Researcher: The binder covers a mostly helical surface on region 4 of a Sphingobium RNA polymerase sigma factor 70, where a band of leucines lies among aromatic and charged side chains.

The target is: MTRVTLSPSDRERLRAALAQLPPLSRIVYLLHARDGRGFAEIAFLIGEDIHAVEIHLARALEQLLSALDGGADP

The starting 94-residue minibinder is: MSERAFFFFSLIIFSILSNSKDLEYVFKILLSVLKKNSSSKIALRAYRLVEELYEEYKKRNGKDFYKEIKEKLKEEMREEYSDEDYKEFLEILD

Computed backbone of the complex, before any changes:
């Protein structure tokens, strides 16, 4: 009886979820989580205010949660 | 419910919290998103974790908070994921 190995599907799910994010939400998420940039710096880079940065990040997190939970939004 | 999915989502939460200099904004966003999606069992579990971390953040004025997050998350992840899994997660962000 062979054990089931860890599937690469988790990596594909995360990459697919990131790729399906709206472009600006994906950019905001990556600038913050990967590059460690503060919200004020991100706002400057994308030409919007901090409230817009908050909205983009919230949108990214919500879609990532949905994708990882296994519930697809049509 | 997949515990693997929860650990992947907690890695996302951890990366934001450990890298952020805007922790008050990040906590507000996380709690709002997780509360809004509370029909998900993963979101409920994550909400409780983030709520506990936020209470610790407020108590400690942010000092030593990054260390506490790292230790708590490593403790939860050691049973299912290795350091190789965390390195793989970071590569996906690239």
């Amino acid at each position: 009886m062979t054990r089931v190995t860890l599937s690469p599907s988790d990596r594909e799910r995360l990459r697919a979820a990131l790729a399906q994010l709206p472009p600006l939400s994906r950019i905001v998420y990556l600038l913050h989580a990967r590059d460690g940039r503060g919200f004020a710096e991100i706002a400057f880079l994308i030409g919007e205010d901090i409230h817009a940065v908050e909205i983009h990040l919230a949108r990214a997190l919500e879609q990532l949660l949905s994708a990882l939970d296994g519930g697809a939004d049509p | 419910m997949s515990e693997r999915a929860f650990f992947f989502f907690s890695l996302i939460i951890f990366s934001i919290l450990s890298n952020s200099k805007d922790l008050e904004y990040v906590f507000k966003i996380l709690l709002s998103v997780l509360k809004k999606n509370s029909s998900s069992k993963i979101a409920l579990r994550a909400y409780r974790l983030v709520e506990e971390l936020y209470e610790e953040y407020k108590k400690r004025n942010g000092k030593d908070f990054y260390k506490e997050i790292k230790e708590k998350l490593k403790e939860e992840m050691r049973e299912e994921y290795s350091d190789e899994d965390y390195k793989e997660f970071l590569e996906i962000l690239d």

Modeller: All structures and binding effects here are computed, so however plausible, they remain unmeasured predictions. Substitutions are always in the binder, and the residues they touch are the target's. Each variant is compared with the reference, the best design so far.

Researcher: What does p.Leu34Arg/p.Glu88Arg do? Leu34 grazes the target's Leu65, and Glu88 forms a salt bridge with Arg11.

Modeller: Predicted binding is much weaker, with no reliable pose. Arg88 would face another positive charge, though Arg34 may also contribute.

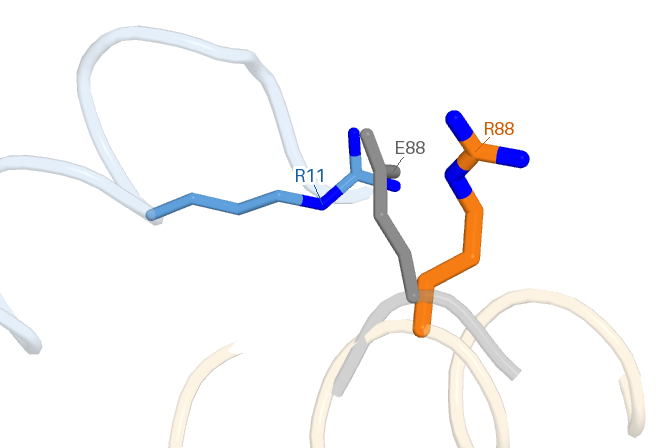
p.Glu88Arg beside target Arg11, with the old side chain gray, the new one orange and target residues blue. In every panel, a dashed line is a polar contact in that particular model; a bond that most other predictions lack is treated as absent in the text.

Researcher: And p.Arg4Ser/p.Val33Tyr? Arg4 pairs with the target's Asp10, while Val33 sits against Ala58, Leu61 and Glu62.

Modeller: The modelled interface deteriorates sharply, leaving no trustworthy placement. Serine cannot form the salt bridge, and tyrosine may be too bulky.

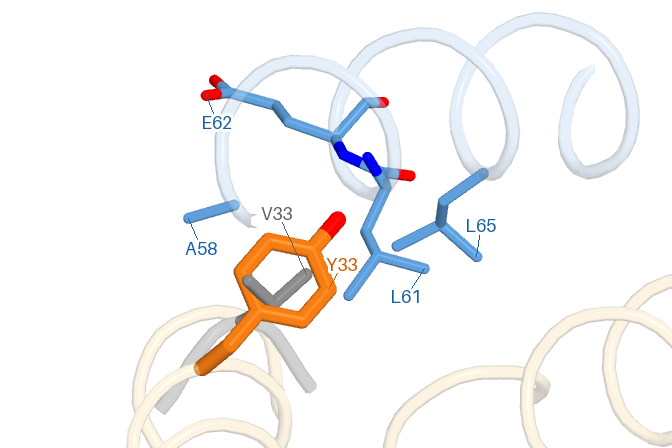
p.Val33Tyr with target Ala58, Leu61, Glu62 and Leu65.

Researcher: In p.Leu34Lys/p.Phe89Gln, Leu34 changes along with Phe89, which rests on the target's Leu14.

Modeller: Predicted binding is far weaker, and the pose is uncertain. Both substitutions make hydrophobic positions polar, probably costing packing.

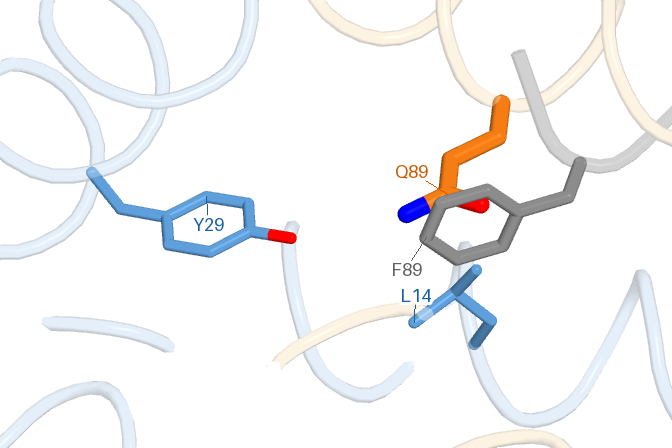
p.Phe89Gln with target Leu14 and Tyr29.

Researcher: What about p.Asp22Met? This loop aspartate touches the target's Gly38 and Phe39, hydrogen-bonding to the latter's backbone.

Modeller: Predicted binding is weaker. Met22 retains only Phe39 packing, and the binder's Ser20 and Val26 lose His32. A carboxylate that accepts a backbone hydrogen bond probably anchors this loop.

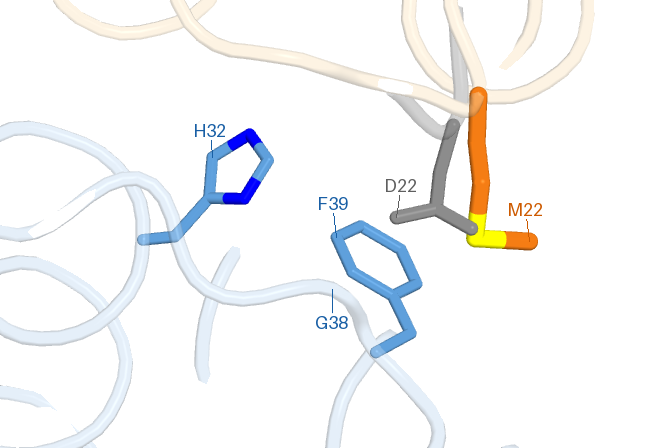
p.Asp22Met with target His32, Gly38 and Phe39.

Researcher: Then p.Arg4Tyr/p.Asp22Pro, replacing the partners of the target's Asp10 and Phe39 backbone?

Modeller: The modelled interface deteriorates greatly, and no dependable pose emerges. Two polar anchors go at once, so their effects are inseparable.

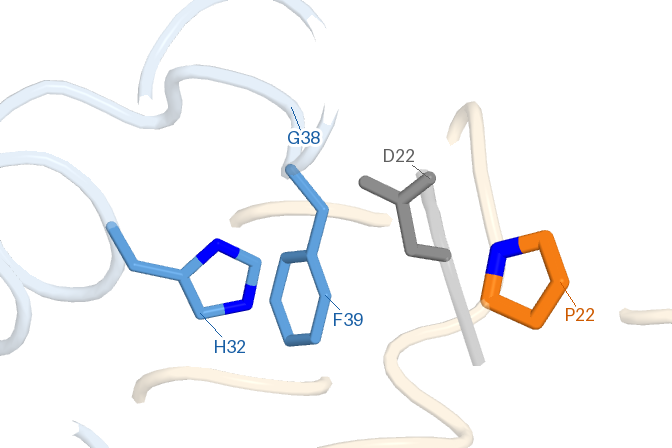
p.Asp22Pro, overlaid on the reference pose, with target His32, Gly38 and Phe39.

Researcher: How does p.Leu34Ile fare, at that marginal contact with the target's Leu65?

Modeller: It gives weaker predicted binding. Ile34 has no stable contact, while the binder's Phe9 loses Leu68 and its Ile12 loses Tyr29 and Leu64. Leucine's shape may help position the binder's own helices.

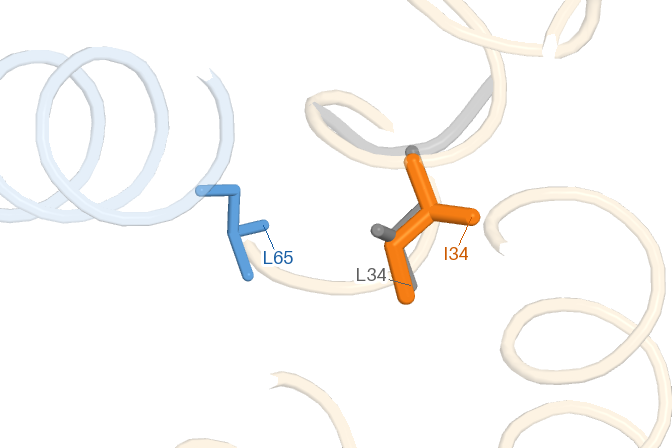
p.Leu34Ile beside target Leu65.

Researcher: Consider p.Ile16Leu/p.Asp22Leu. Ile16 lies against the target's Tyr29 and Leu61, and Asp22 binds the Phe39 backbone.

Modeller: Predicted binding is much weaker, without a credible pose. Losing the aspartate's hydrogen bond could explain part of that, but Leu16's share is unknown.

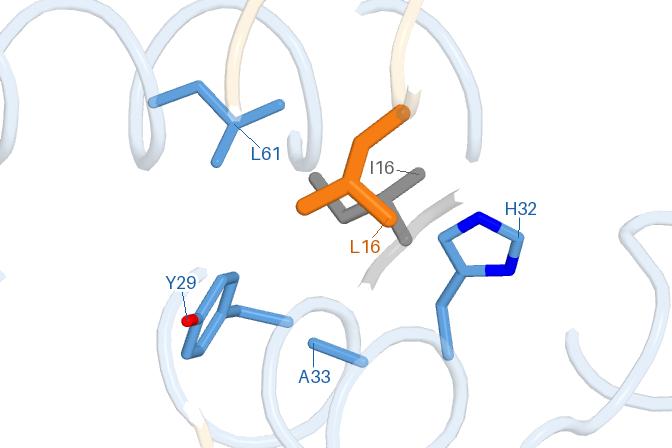
p.Ile16Leu with target Tyr29, His32, Ala33 and Leu61.

Researcher: And p.Phe8Leu, in the first helix, where the ring meets the target's Asp10 and Leu68?

Modeller: The modelled interface improves, making this the reference. Leu8 keeps both contacts and adds Arg13 and Leu14. The binder's Asp85 reaches Thr5, although Ser20 and Val26 lose His32. The smaller side chain probably fits better between the target's helices.

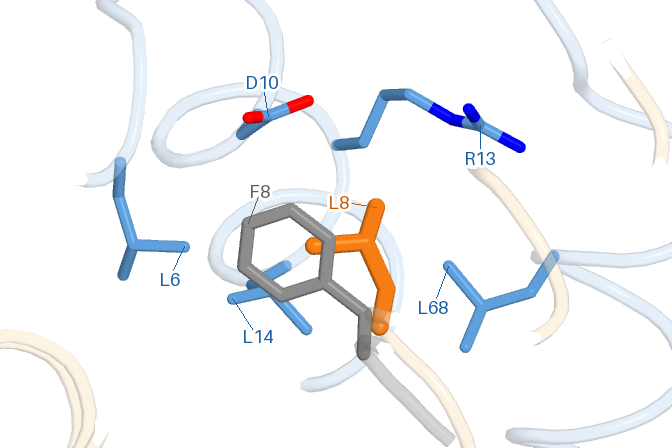
p.Phe8Leu with target Leu6, Asp10, Arg13, Leu14 and Leu68.

Researcher: Next is p.Leu8Gln/p.Ile16Met/p.Ile29Asn/p.Phe89Val. Besides Leu8's contacts, Ile16 now touches the target's Tyr29, His32 and Leu61; Ile29 touches Phe39, Glu54 and Ala58; and Phe89 touches Leu14.

Modeller: Predicted binding becomes far weaker. Met16 adds Leu57, but Gln8 loses Arg13, Asn29 trades its packing for a hydrogen bond to Glu54's backbone, and Val89 only brushes Leu6. Reduced hydrophobic burial is the likely cost.

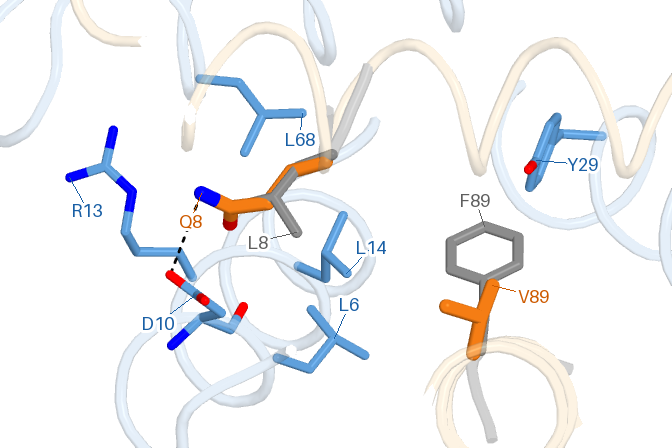
p.Leu8Gln/p.Phe89Val with target Leu6, Asp10, Arg13, Leu14, Tyr29 and Leu68.

Researcher: What of p.Lys36Arg, at the salt bridge with the target's Glu62?

Modeller: Predicted binding is essentially unchanged, so the reference stays. Arg36 keeps the bridge, and the binder's Asn37 gains a hydrogen bond to Glu62. Either positive side chain seems adequate.

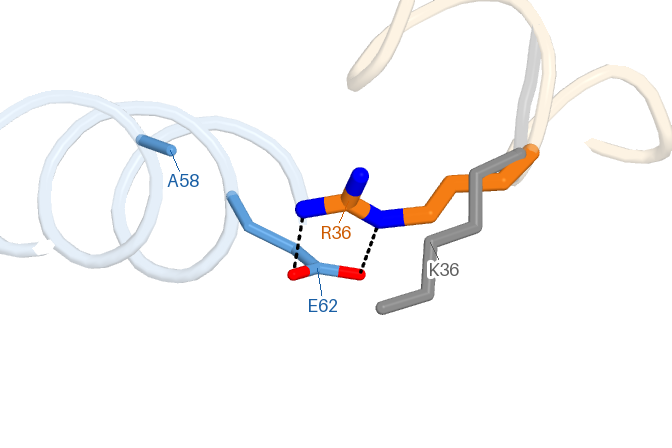
p.Lys36Arg with target Ala58 and Glu62.

Researcher: Take p.Phe7Leu/p.Ile29Lys/p.Glu80Val/p.Glu88Asp. Phe7 skims the target's Leu6, Ile29 covers Phe39, Glu54 and Ala58, and the glutamates pair with Arg3 and Arg11, respectively.

Modeller: The modelled interface deteriorates badly. Lys29 bridges to Glu54 but abandons Phe39 and Ala58, while the other three make no lasting contact. One new salt bridge apparently cannot offset those losses, and Asp88 may be too short for Arg11.

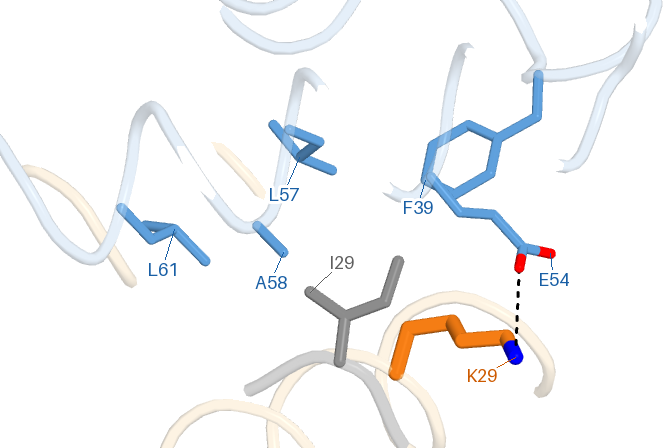
p.Ile29Lys with target Phe39, Glu54, Leu57, Ala58 and Leu61.

Researcher: And p.Asn19Tyr, in the loop lightly touching the target's Ala33 and Gly36?

Modeller: The modelled interface holds about level, and the reference stands. Tyr19 finds no steady partner, though the binder's Ser20 regains its hydrogen bond to His32. The ring seems to add nothing.

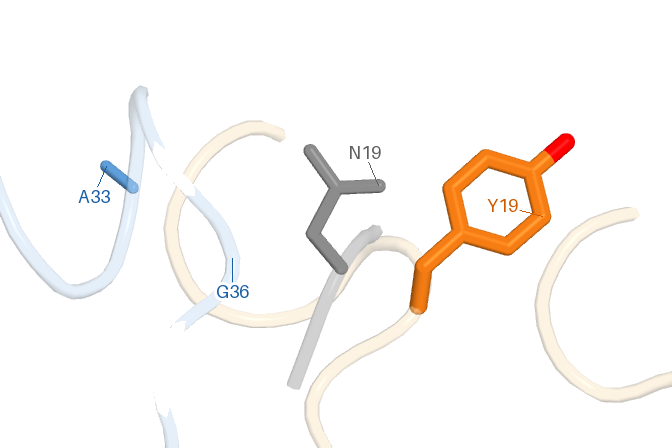
p.Asn19Tyr with target Ala33 and Gly36.

Researcher: How about p.Ala5Gln/p.Phe9Met/p.Leu30Phe/p.Ile42Val? Ala5 grazes the target's Arg13 and Leu68, Phe9 covers Leu65 and Leu68, Leu30 meets Leu61, and Ile42 meets Leu65 and Asp69.

Modeller: Predicted binding is much weaker. Gln5 hydrogen-bonds to Leu68's backbone, and Met9 and Phe30 keep the old partners. However, Val42 hardly reaches Leu65, and the binder's Leu8 loses Arg13 and Leu14. The fit along the leucine band probably suffers.

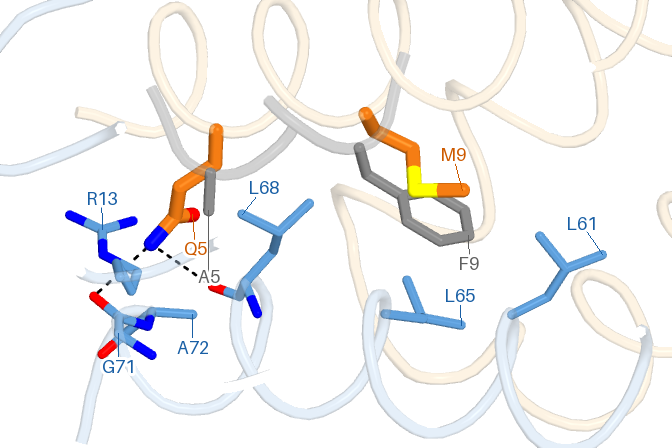
p.Ala5Gln/p.Phe9Met with target Arg13, Leu61, Leu65, Leu68 and Ala72.

Researcher: Now p.Met1Ser/p.Lys36Arg/p.Lys74Ser/p.Asp85Leu. Met1 and Lys74 have no steady partners, Lys36 pairs with the target's Glu62, and Asp85 touches Thr5.

Modeller: Predicted binding is stronger, and all four enter the reference. Leu85 lies along the target's Val4, Thr5 and Leu6, and the binder's Phe7 and Glu79 also reach Val4. Ser1 brushes Ala72, Ser74 touches the target's Met1, and Arg36 keeps its bridge. Hydrophobic cover of the target's N-terminal stretch plausibly helps, though Leu85's effect is not isolated.

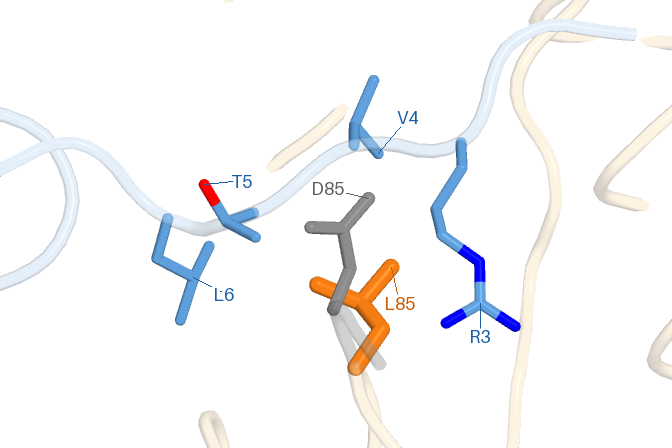
p.Asp85Leu with target Arg3, Val4, Thr5 and Leu6.

Researcher: What happens with p.Phe9Leu/p.Lys21Ser/p.Ile92Gln/p.Leu93Asp? Phe9 covers the target's Leu65 and Leu68, and Lys21 skims Gly36 and Gly38. Ile92 contacts Arg11, Leu14 and Arg15, while Leu93 nestles among Leu18, Tyr29, Leu30, Ala33 and Arg34.

Modeller: The modelled interface deteriorates markedly. Leu9 loses Leu65, Ser21 merely brushes Gly38, Gln92 disengages, and Asp93 scarcely reaches Leu30 and Arg34. Despite nearby arginines, this patch seems to need hydrophobic partners.

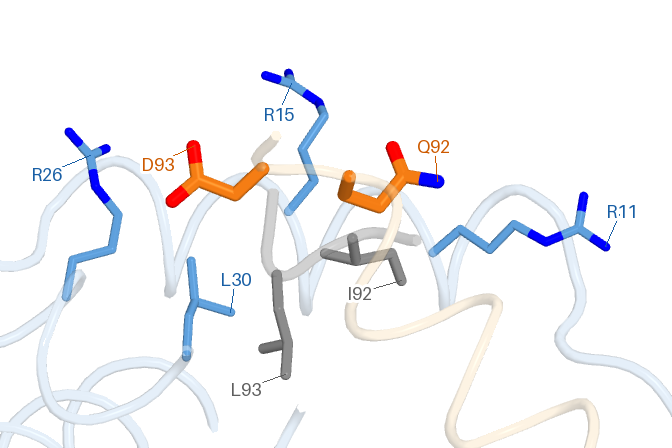
p.Ile92Gln/p.Leu93Asp, with the old binder overlaid on the new pose, beside target Arg11, Arg15, Arg26 and Leu30.

Researcher: And p.Ile16Lys/p.Ile29Leu? Ile16 contacts the target's Tyr29, His32 and Leu61; Ile29 contacts Phe39, Glu54 and Ala58.

Modeller: Predicted binding is far weaker. Lys16 loses Leu61 and the backbone hydrogen bond to His32, while Leu29 shifts to Leu57 and Ala58, leaving Phe39. A partly buried charge, altered branching or both could be responsible.

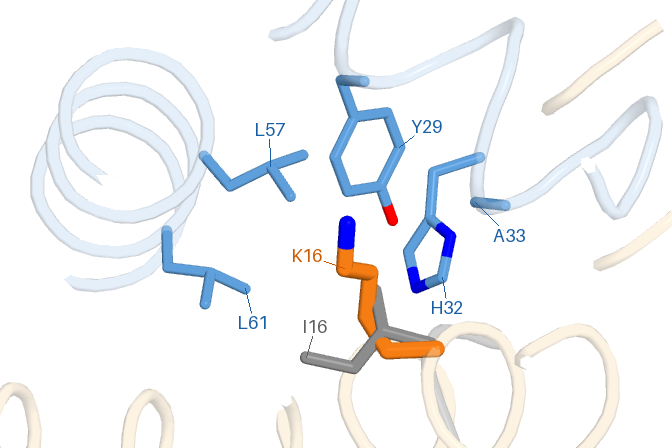
p.Ile16Lys with target Tyr29, His32, Ala33, Leu57 and Leu61.

Researcher: Then p.Lys21Asp/p.Ile42Leu/p.Leu85Ile/p.Glu88Ala? Lys21 skims the target's Gly36 and Gly38, Ile42 meets Leu65 and Asp69, and Leu85 covers Val4 through Leu6. Glu88 touches Thr5 and binds Leu6's backbone and Arg11.

Modeller: The modelled interface deteriorates severely, with no convincing pose. Alanine cannot make Glu88's polar bonds, but any of the four may contribute.

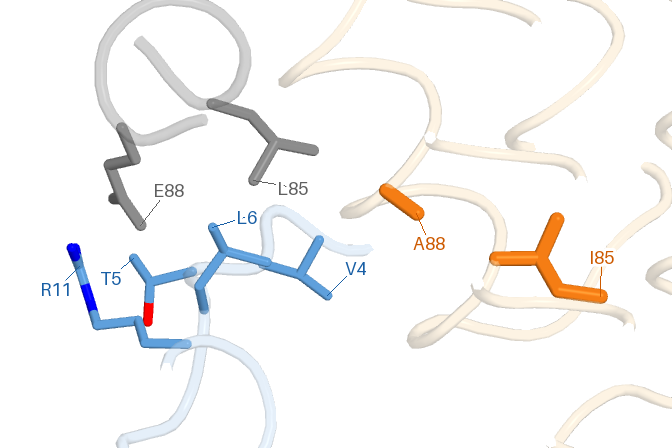
p.Leu85Ile/p.Glu88Ala, overlaid on the reference pose, with target Val4, Thr5, Leu6 and Arg11.

Researcher: What about p.Ser15Asn/p.Ile16Ala? Ser15 hydrogen-bonds to the target's Tyr29, and Ile16 contacts Tyr29, His32 and Leu61.

Modeller: Predicted binding is stronger, so this becomes the reference. Asn15 rests on Ala33 and hydrogen-bonds to its backbone, while Ala16 only grazes His32. The binder's Lys21 gains Gly38 and a hydrogen bond to Gly36's backbone, although Ile12 loses Tyr29 and Val33 loses Leu61. Alanine may make room for these backbone bonds, but the credit belongs to the pair.

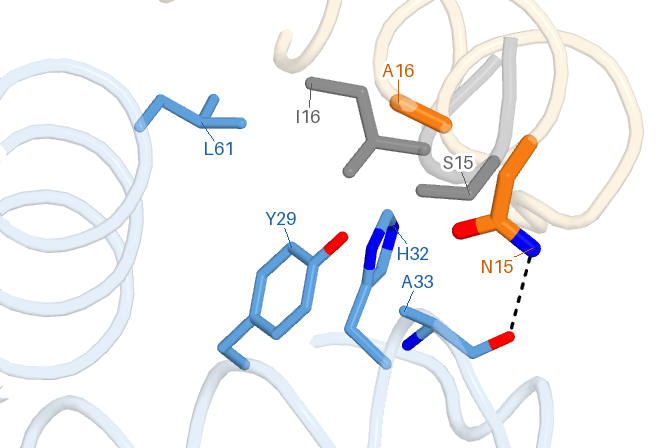
p.Ser15Asn/p.Ile16Ala with target Tyr29, His32, Ala33 and Leu61.

Researcher: And p.Tyr25Thr, where the ring lies against the target's Phe39?

Modeller: Predicted binding stays about the same, and the reference is kept. Thr25 touches Phe39 and Glu54, while the binder's Arg4 loses a hydrogen bond to Thr5's backbone. An aromatic ring appears unnecessary here.

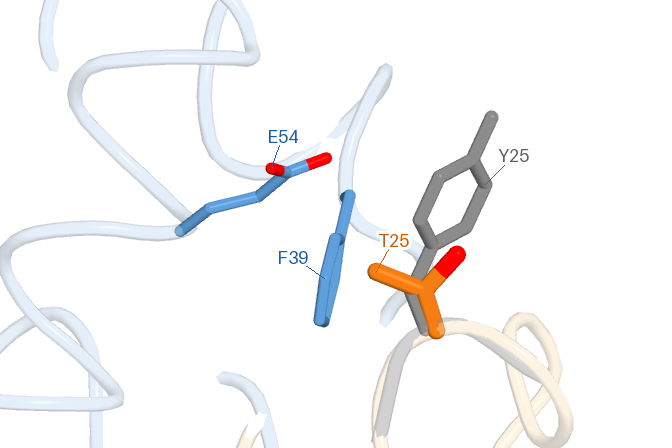
p.Tyr25Thr with target Phe39 and Glu54.

Researcher: Which design is best overall?

Modeller: The one carrying p.Met1Ser/p.Phe8Leu/p.Ser15Asn/p.Ile16Ala/p.Lys36Arg/p.Lys74Ser/p.Asp85Leu. Its predicted binding is far stronger than the starting design's, and its modelled interface is confident.

Its sequence is: SSERAFFLFSLIIFNALSNSKDLEYVFKILLSVLKRNSSSKIALRAYRLVEELYEEYKKRNGKDFYKEIKEKLSEEMREEYSDELYKEFLEILD

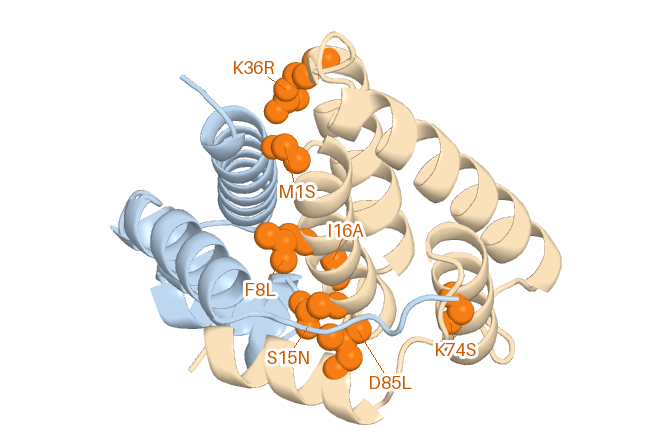
The final complex, with the target pale blue, the binder pale orange and side chains differing from the start as orange spheres.

Researcher: So what does this target want from a binder?

Modeller: The predictions favor closely fitted hydrophobic side chains. The binder's Leu8, Phe9, Ile12, Leu30 and Ile42 cover the target's leucine band, and its Ile29 meets Phe39. In the binder's last helix, Leu85 covers the target's N-terminal stretch, while Phe89, Ile92 and Leu93 cover the patch around Leu14 and Leu18.

Around these, they favor complementary charges: binder Arg4 with target Asp10, binder Glu88 with target Arg11, and binder Lys36 or Arg36 with target Glu62. The target's backbone from Ala33 to Phe39 suits hydrogen bonds from the binder's Asn15, Lys21 and Asp22, with a small Ala16 alongside. Binder positions 19 and 25 tolerate the substitutions tried.

The predictions argue against removing Asp22's carboxylate or swapping the binder's Leu34 for isoleucine. Less certainly, since those substitutions come in groups, they disfavor breaking the salt bridges, adding bulk at binder position 33, and putting polar side chains at binder positions 29, 89, 92 and 93.